Side-chain swaps in a minibinder against a LytTR-type domain

The target was an HTH LytTR-type domain-containing protein from Paenibacillus.

Target sequence: MKILAVKMFGRTGDDSDFVMLDLVKDVNYIDLWQKTKNSGKVLAFYTSNGSYLALATLADVGKAFEKYGYENIGRSVVVNTTKIKEVKPSENNGSVITFIDGTHVDVRKQM

Starting binder sequence: MTLRERYRRYARQQAESLKEVSEKLKNMSDAELDALADEVVDGVDAEAKNGDDLDEYERLFRKYMSKLFSYLLN

Co-folded model of the target and the binder:
């Protein structure tokens, strides 16, 4: 399953800024990102090869990709559970999710 | 290539990939998928103040593509 996305950083303004991300192979997790405090929130995809912005809503992504192992964690994060290496509890009933590539995300809800 | 032509290609590619998850798309012809892509960029072009402003075009494309995405997934 592939989704159209644009580089979060390092854009040149030409066609190379856009990619088709493989949601099963490439993506660790998804959240809502703001460029600045006053800008609108944009869906961001985090991969081993960089961060990308997508053209969908968090709700649609969580629903549509459930069959590929994506799970909503709270209201603001969707995790590709097939990429999880380890889940540890954190303070305040949260969790730290470590991915196979060694990166992590802190989530505010415990499973 | 114009921004319309480039972003129409993006919308068409996205519609094709969504066949894996959308009941509405599984019976659509190539012509119907092309029409969906046209609908996205027609919305962008109708709202855009400057058809050559990449940041505006991308922002509006995200708006209209998100609407299509939601329709296709219910």
């Amino acid at each position: 399953m592939k989704i159209l996305a644009v580089k979060m950083f390092g854009r040149t303004g030409d066609d190379s800024d856009f990619v088709m991300l493989d949601l099963v192979k490439d993506v660790n997790y998804i959240d809502l990102w703001q460029k600045t405090k006053n800008s609108g929130k944009v869906l961001a995809f985090y991969t081993s090869n960089g961060s990308y912005l997508a053209l969908a809503t968090l709700a649609d992504v969580g629903k549509a990709f459930e069959k590929y192992g994506y799970e909503n964690i709270g209201r603001s994060v969707v995790v590709n559970t097939t990429k999880i290496k380890e889940v540890k509890p954190s303070e305040n009933n949260g969790s730290v999710i470590t991915f196979i590539d060694g990166t992590h995300v802190d989530v505010r809800k415990q499973m | 290539m114009t921004l319309r032509e480039r972003y129409r290609r993006y919308a068409r590619q996205q519609a094709e990939s969504l066949k894996e998850v959308s009941e509405k798309l599984k019976n659509m012809s190539d012509a119907e998928l092309d029409a969906l892509a046209d609908e996205v960029v027609d919305g962008v072009d109708a709202e855009a103040k400057n058809g050559d402003d990449l940041d505006e075009y991308e922002r509006l494309f995200r708006k209209y593509m998100s609407k299509l995405f939601s329709y296709l997934l219910n």

All structures and changes in binding were predicted by computer, and none was measured experimentally.

The first mutant was Gln14Met + Glu20Val + Arg62Tyr + Asn74Glu. The binder's Gln14 had hydrogen-bonded to the backbone of target Leu4, and Glu20 to target Lys67 and Tyr68. Arg62 had rested against target Val42 and Leu55, while Asn74 grazed target Lys63. Predicted affinity was lower, and no reliable binding position emerged. Lost hydrogen bonds may have contributed, but no single swap could be blamed.

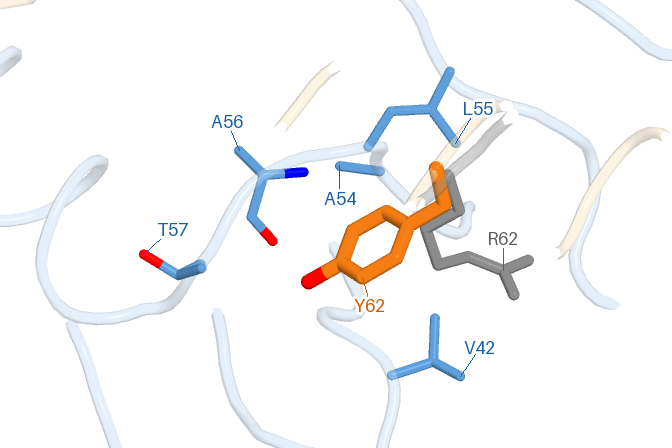
Arg62Tyr is overlaid on the starting pose near target Val42 and Ala54 to Thr57, with the old side chain gray, the new orange and the target blue. Here and below, any dashes link polar atoms that lie close in one sampled model; only those that persist from model to model count as bonds in the text.

Arg62Leu changed only the residue lying against target Val42 and Leu55. It ranked lower than the starting binder, with an uncertain placement. Leucine suits nonpolar neighbors, so arginine's reach or polar tip probably mattered.

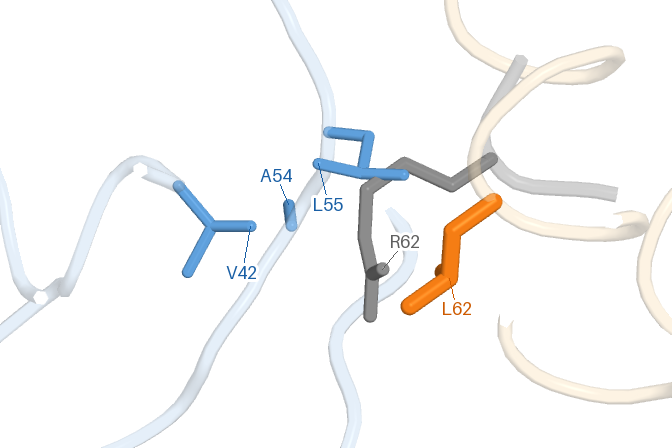
Arg62Leu is shown with target Val42, Ala54 and Leu55.

Next came Gln13Leu + Ser17Lys + Phe69Trp + Ser70Asp. Gln13 had brushed target Leu4 and Met20, and Ser17 had hydrogen-bonded to the backbone of target Lys2. Phe69 had touched target Ile3, Ala56 and Asp60, the last also bonded to binder Ser70. The mutant gave a predicted gain and became the parent sequence. Leu13 and Lys17 both met target Met20, although Lys17 lay near the like-charged target Lys2. Trp69 spread across target Met1, Ile3, Ala56, Leu58 and Phe65, while Asp70 made little contact. Broader nonpolar burial was a plausible cause, though the swaps were not separated.

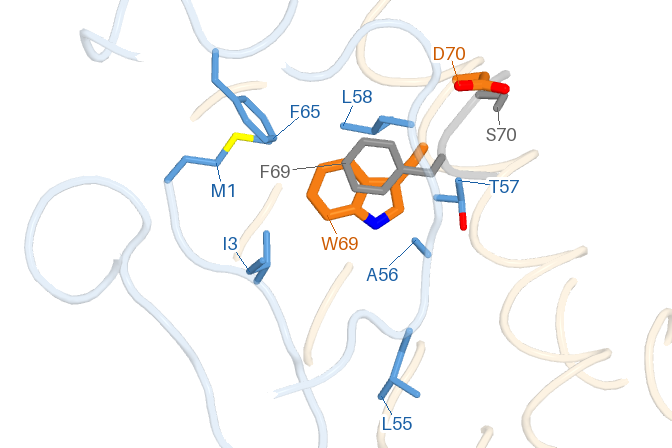
Phe69Trp + Ser70Asp is shown with target Met1, Ile3, Leu55 to Leu58 and Phe65.

Leu13Glu + Glu56Arg + Met65Gly + Trp69Phe altered Leu13 on target Met20, Met65 on target Ala56, and Trp69 on its nonpolar patch. Glu56 had no lasting target partner. Predicted affinity was far lower, without a dependable pose, perhaps because so much hydrophobic surface was removed at once.

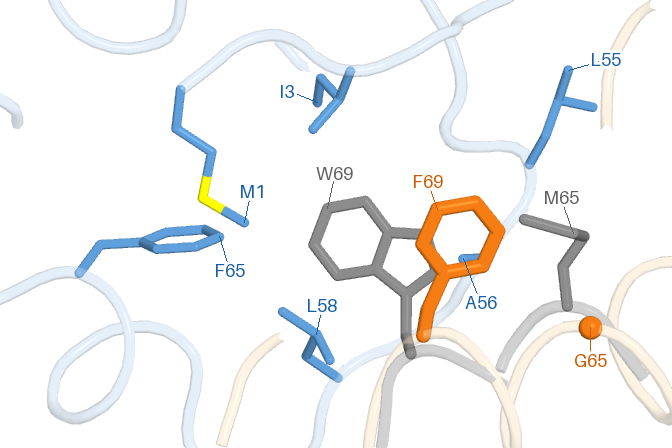
Met65Gly + Trp69Phe is overlaid on the parent pose near target Met1, Ile3, Ala56 and Leu58.

In Ala48Met + Arg62Trp + Trp69Phe + Leu73Val, only the loop residue Ala48 had lacked steady target contact. Arg62 by now hydrogen-bonded to the backbone of target Ala54, and Trp69 and Leu73 shared target Met1 and Leu58. The mutant greatly underperformed in silico and could not be placed reliably. Replacing arginine's tip or shrinking the nonpolar side chains could each have hurt.

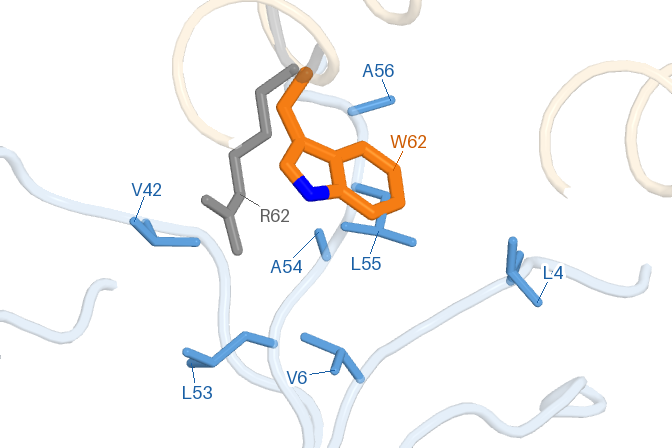
Arg62Trp is overlaid on the parent pose near target Val42 and Leu53 to Ala56.

Leu13Phe + Glu58Pro + Phe61Tyr + Ser66Phe mostly concerned the binder's third helix. Glu58 had formed a salt bridge with target Arg11, Phe61 had touched target Leu55, and Ser66 had hydrogen-bonded to the backbone of target Thr57. Leu13 had met target Met20. A large predicted loss followed, with the pose unresolved. Proline may have distorted the helix as well as removing the salt bridge.

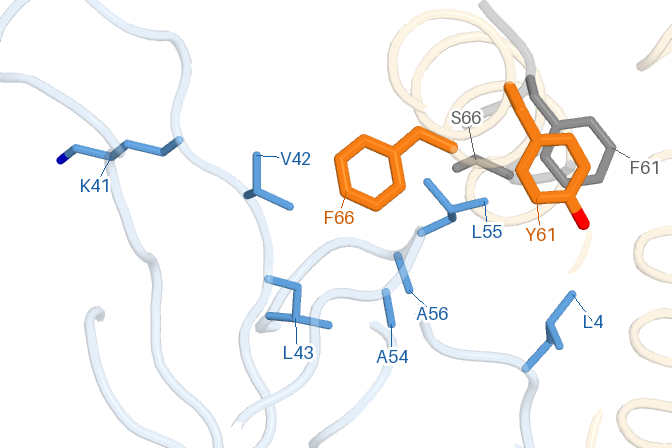
Phe61Tyr + Ser66Phe is shown with target Leu4, Lys41 to Leu43 and Ala54 to Ala56.

Val21Trp enlarged a first-helix residue that sat against target Met1. It ranked lower than the parent sequence. No trustworthy pose showed why, but the indole ring may have been too bulky.

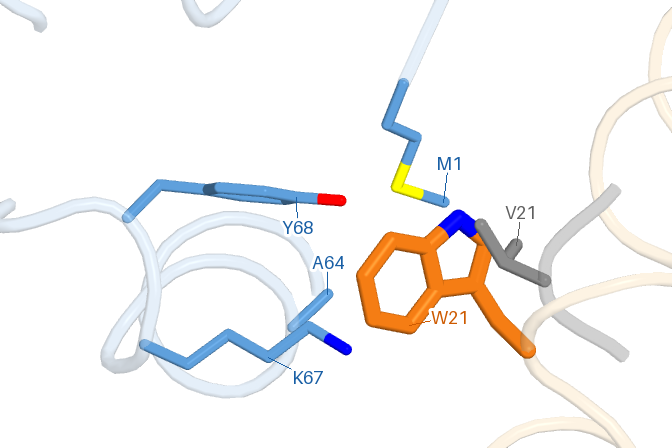
Val21Trp is shown with target Met1, Ala64, Lys67 and Tyr68.

Gln14Met + Arg62Lys replaced side chains that hydrogen-bonded to the target backbone, Gln14 at Lys2 and Leu4, and Arg62 at Ala54. The pair was expected to reduce affinity sharply and left the placement uncertain. Methionine lacks glutamine's amide, and lysine keeps arginine's charge without its branched hydrogen-bonding group, so either could have been responsible.

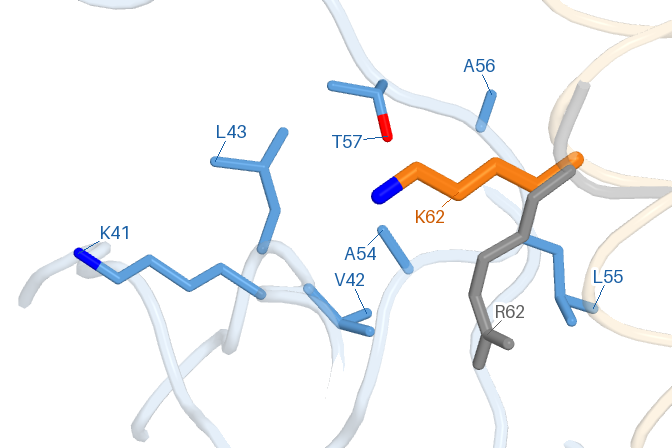
Arg62Lys is overlaid on the parent pose near target Lys41 to Leu43 and Ala54 to Thr57.

Gly51Pro + Leu72Ala changed a loop residue and a third-helix residue, neither in steady contact with the target. Predicted affinity was far higher, and both swaps entered the parent sequence. Neither new residue engaged the target, but binder Arg6 settled against target Asp14 and Asp15, and Leu54 against target Gly13, while Leu13 eased off target Met20. The effect was presumably indirect, perhaps through a stiffer loop, although alanine's share was unknown.

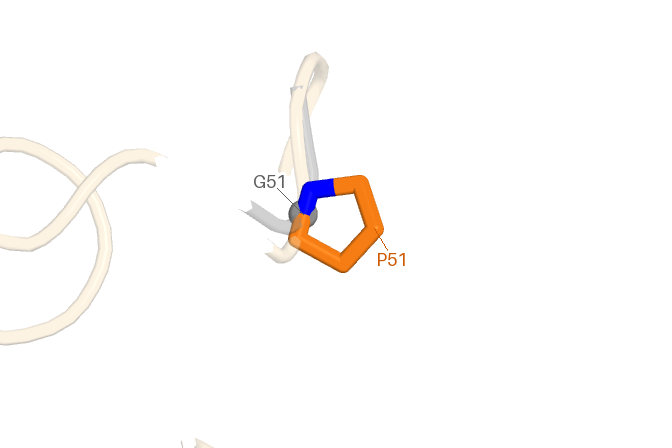
Gly51Pro is shown with no target residue near enough to draw.

Glu58Lys reversed the charge of the residue that paired with target Arg11 and leaned on target Leu55. The mutant ranked far lower and had no reliable pose. Repulsion had probably replaced attraction.

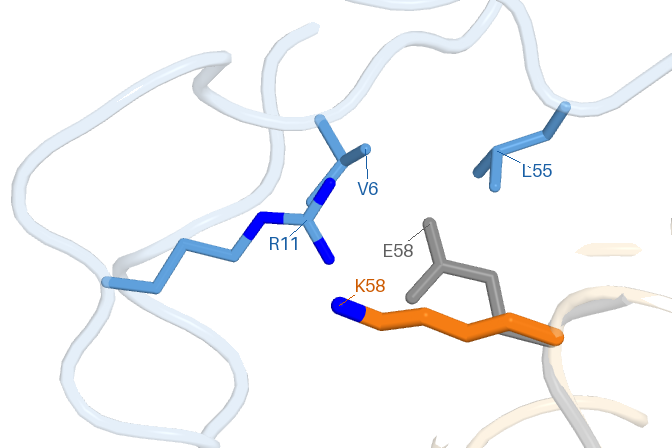
Glu58Lys is overlaid on the parent pose near target Val6, Arg11 and Leu55.

In Leu13Gln + Arg62Phe, the leucine had only grazed target Met20, whereas the arginine had lain across target Val42, Leu55 and Ala56 and bonded to Ala54. The predicted loss was large and the placement doubtful. Its extensive contacts made Arg62 the likelier cause, consistent with Arg62Leu.

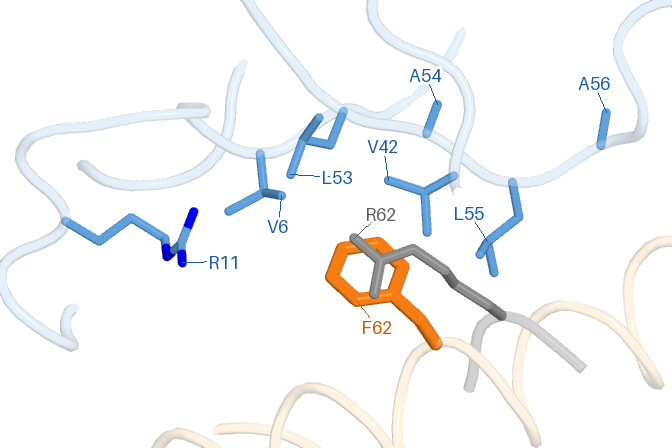
Arg62Phe is shown with target Arg11, Val42 and Leu53 to Ala56.

Glu58Phe put a neutral ring in place of the carboxylate facing target Arg11. Predicted affinity was again far lower, with no settled pose. Taken with Glu58Lys, this suggested that the salt bridge itself mattered, beyond simply avoiding repulsion.

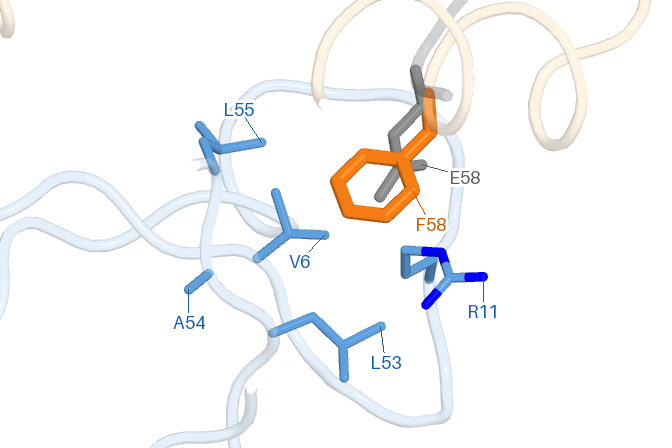
Glu58Phe is shown with target Val6, Arg11 and Leu53 to Leu55.

Tyr7Phe removed the hydroxyl from a first-helix ring that only skimmed target Phe18. It outperformed the parent sequence in silico and was kept. Phe7 now packed against Phe18, while binder Leu18 reached target Met1 and Phe61 reached target Leu4. The less polar ring was probably easier to bury.

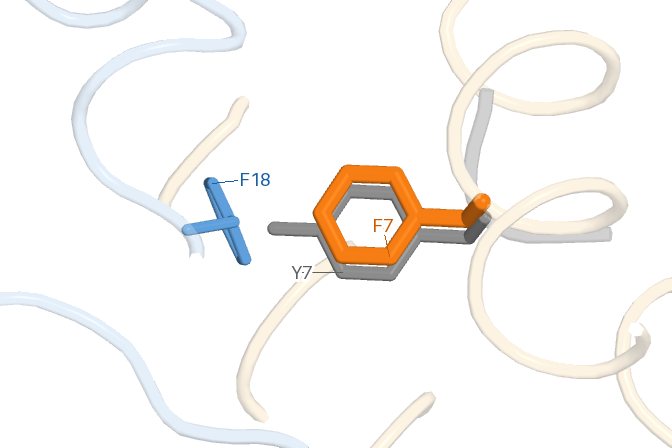
Tyr7Phe is shown with target Phe18.

Met1Glu + Lys17Ser + Met65Gly + Trp69Phe followed. The binder's Met1 had no regular partner, Lys17 had touched target Lys2 and Met20, Met65 target Ala56, and Trp69 target Met1, Ile3, Ala56 and Leu58. The mutant ranked lower. Ser17 hydrogen-bonded to the backbone of target Lys2, while Glu1 and Gly65 made no steady contact. Phe69 exchanged target Met1 and Leu58 for Asp60 and Val61. Poorer nonpolar coverage may have outweighed the new bond.

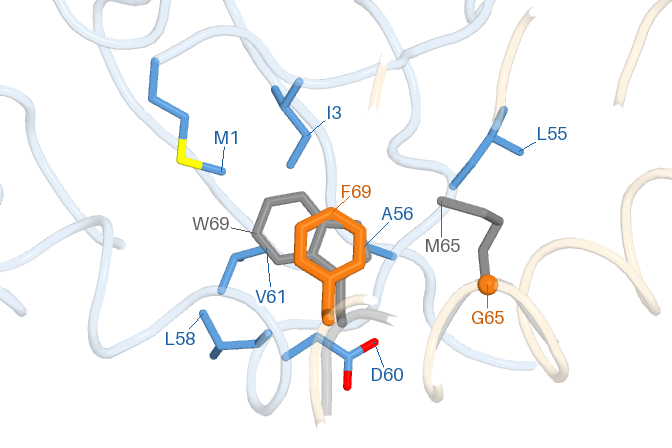
Met65Gly + Trp69Phe is shown with target Met1, Ile3, Ala56, Leu58, Asp60 and Val61.

Trp69Phe alone shrank the ring covering target Met1, Ile3, Ala56 and Leu58. It was expected to reduce affinity greatly and gave no dependable pose. Tryptophan's broader face apparently suited this patch, which supported a role for it in the earlier predicted gain.

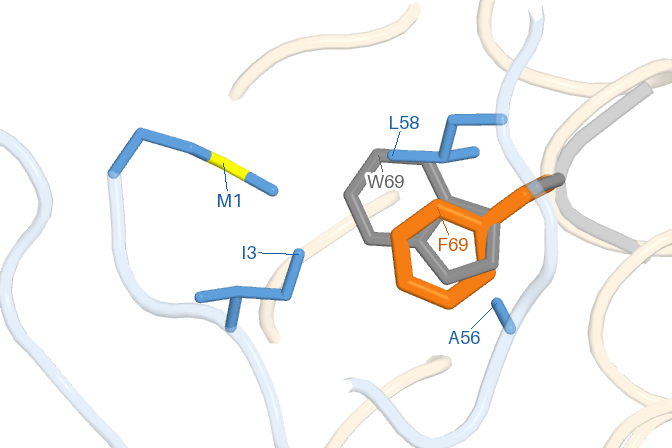
Trp69Phe is overlaid on the parent pose near target Met1, Ile3, Ala56 and Leu58.

Met65Gly alone removed the side chain resting on target Ala56. The result was a large predicted loss. Gly65 made no lasting contact, Phe61 left target Leu4, and Ser66 switched its hydrogen bond from target Thr57 to Asp60. Glycine probably left a gap and loosened the helix. Met65Gly and Trp69Phe each cost more alone than in the mutant that also carried Met1Glu + Lys17Ser, which the contacts did not clearly explain.

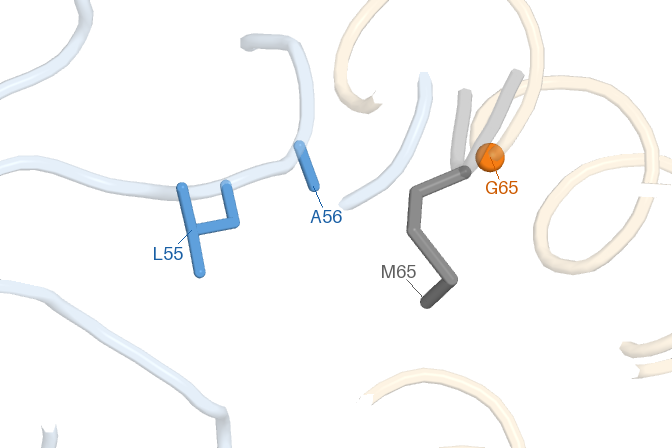
Met65Gly is shown with target Leu55 and Ala56.

Ser66Thr added a methyl group to the residue hydrogen-bonded to the backbone of target Thr57. It ranked far lower and could not be positioned with confidence. Since the hydroxyl remained, crowding or threonine's poorer fit in a helix was the likely reason.

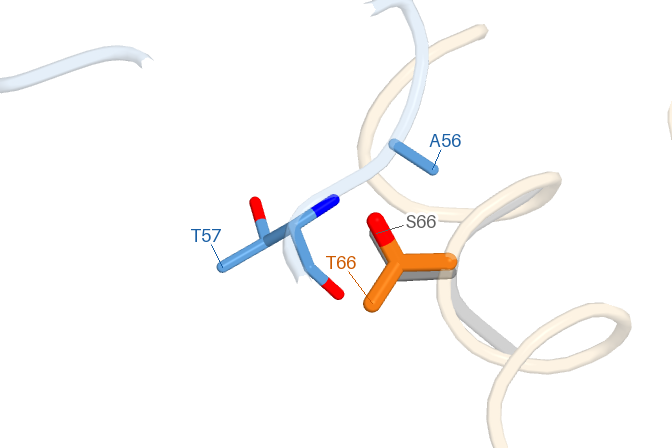
Ser66Thr is overlaid on the parent pose near target Ala56 and Thr57.

The best design overall carried Tyr7Phe + Gln13Leu + Ser17Lys + Gly51Pro + Phe69Trp + Ser70Asp + Leu72Ala. It ranked far higher than the starting binder, with a confidently modelled interface.

Final binder sequence: MTLRERFRRYARLQAEKLKEVSEKLKNMSDAELDALADEVVDGVDAEAKNPDDLDEYERLFRKYMSKLWDYALN

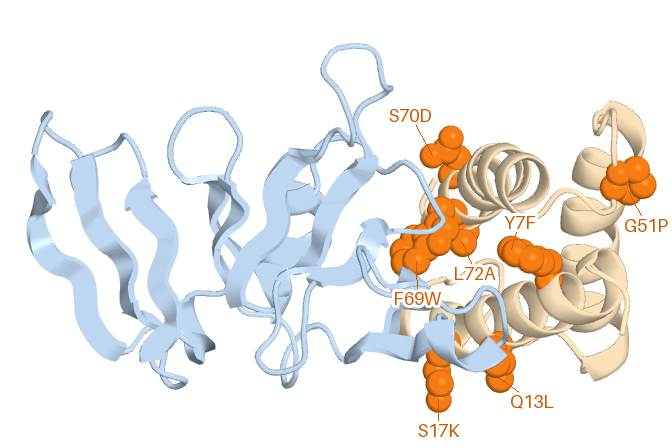
The whole complex is shown with the target pale blue, the binder pale orange and the side chains changed from the start as orange spheres.

The predictions favored a binder that covered the target's nonpolar patches with its first and third helices. Single swaps supported phenylalanine at binder position 7 against target Phe18, compact valine at 21 against target Met1, methionine at 65 over target Ala56, and tryptophan at 69 across target Met1, Ile3, Ala56 and Leu58. Among polar residues, they supported glutamate at 58 for target Arg11, and arginine at 62 and serine at 66 for the target backbone.

Binder Gln14 also bonded to that backbone, and Arg9 and Tyr10 to target Asp15, though none was varied alone. Pro51 and Ala72 were favored as a pair, away from the interface. The changes to avoid, by these predictions, were losing the acid at 58, replacing Arg62, shrinking 65 or 69, and adding bulk at 21 or 66.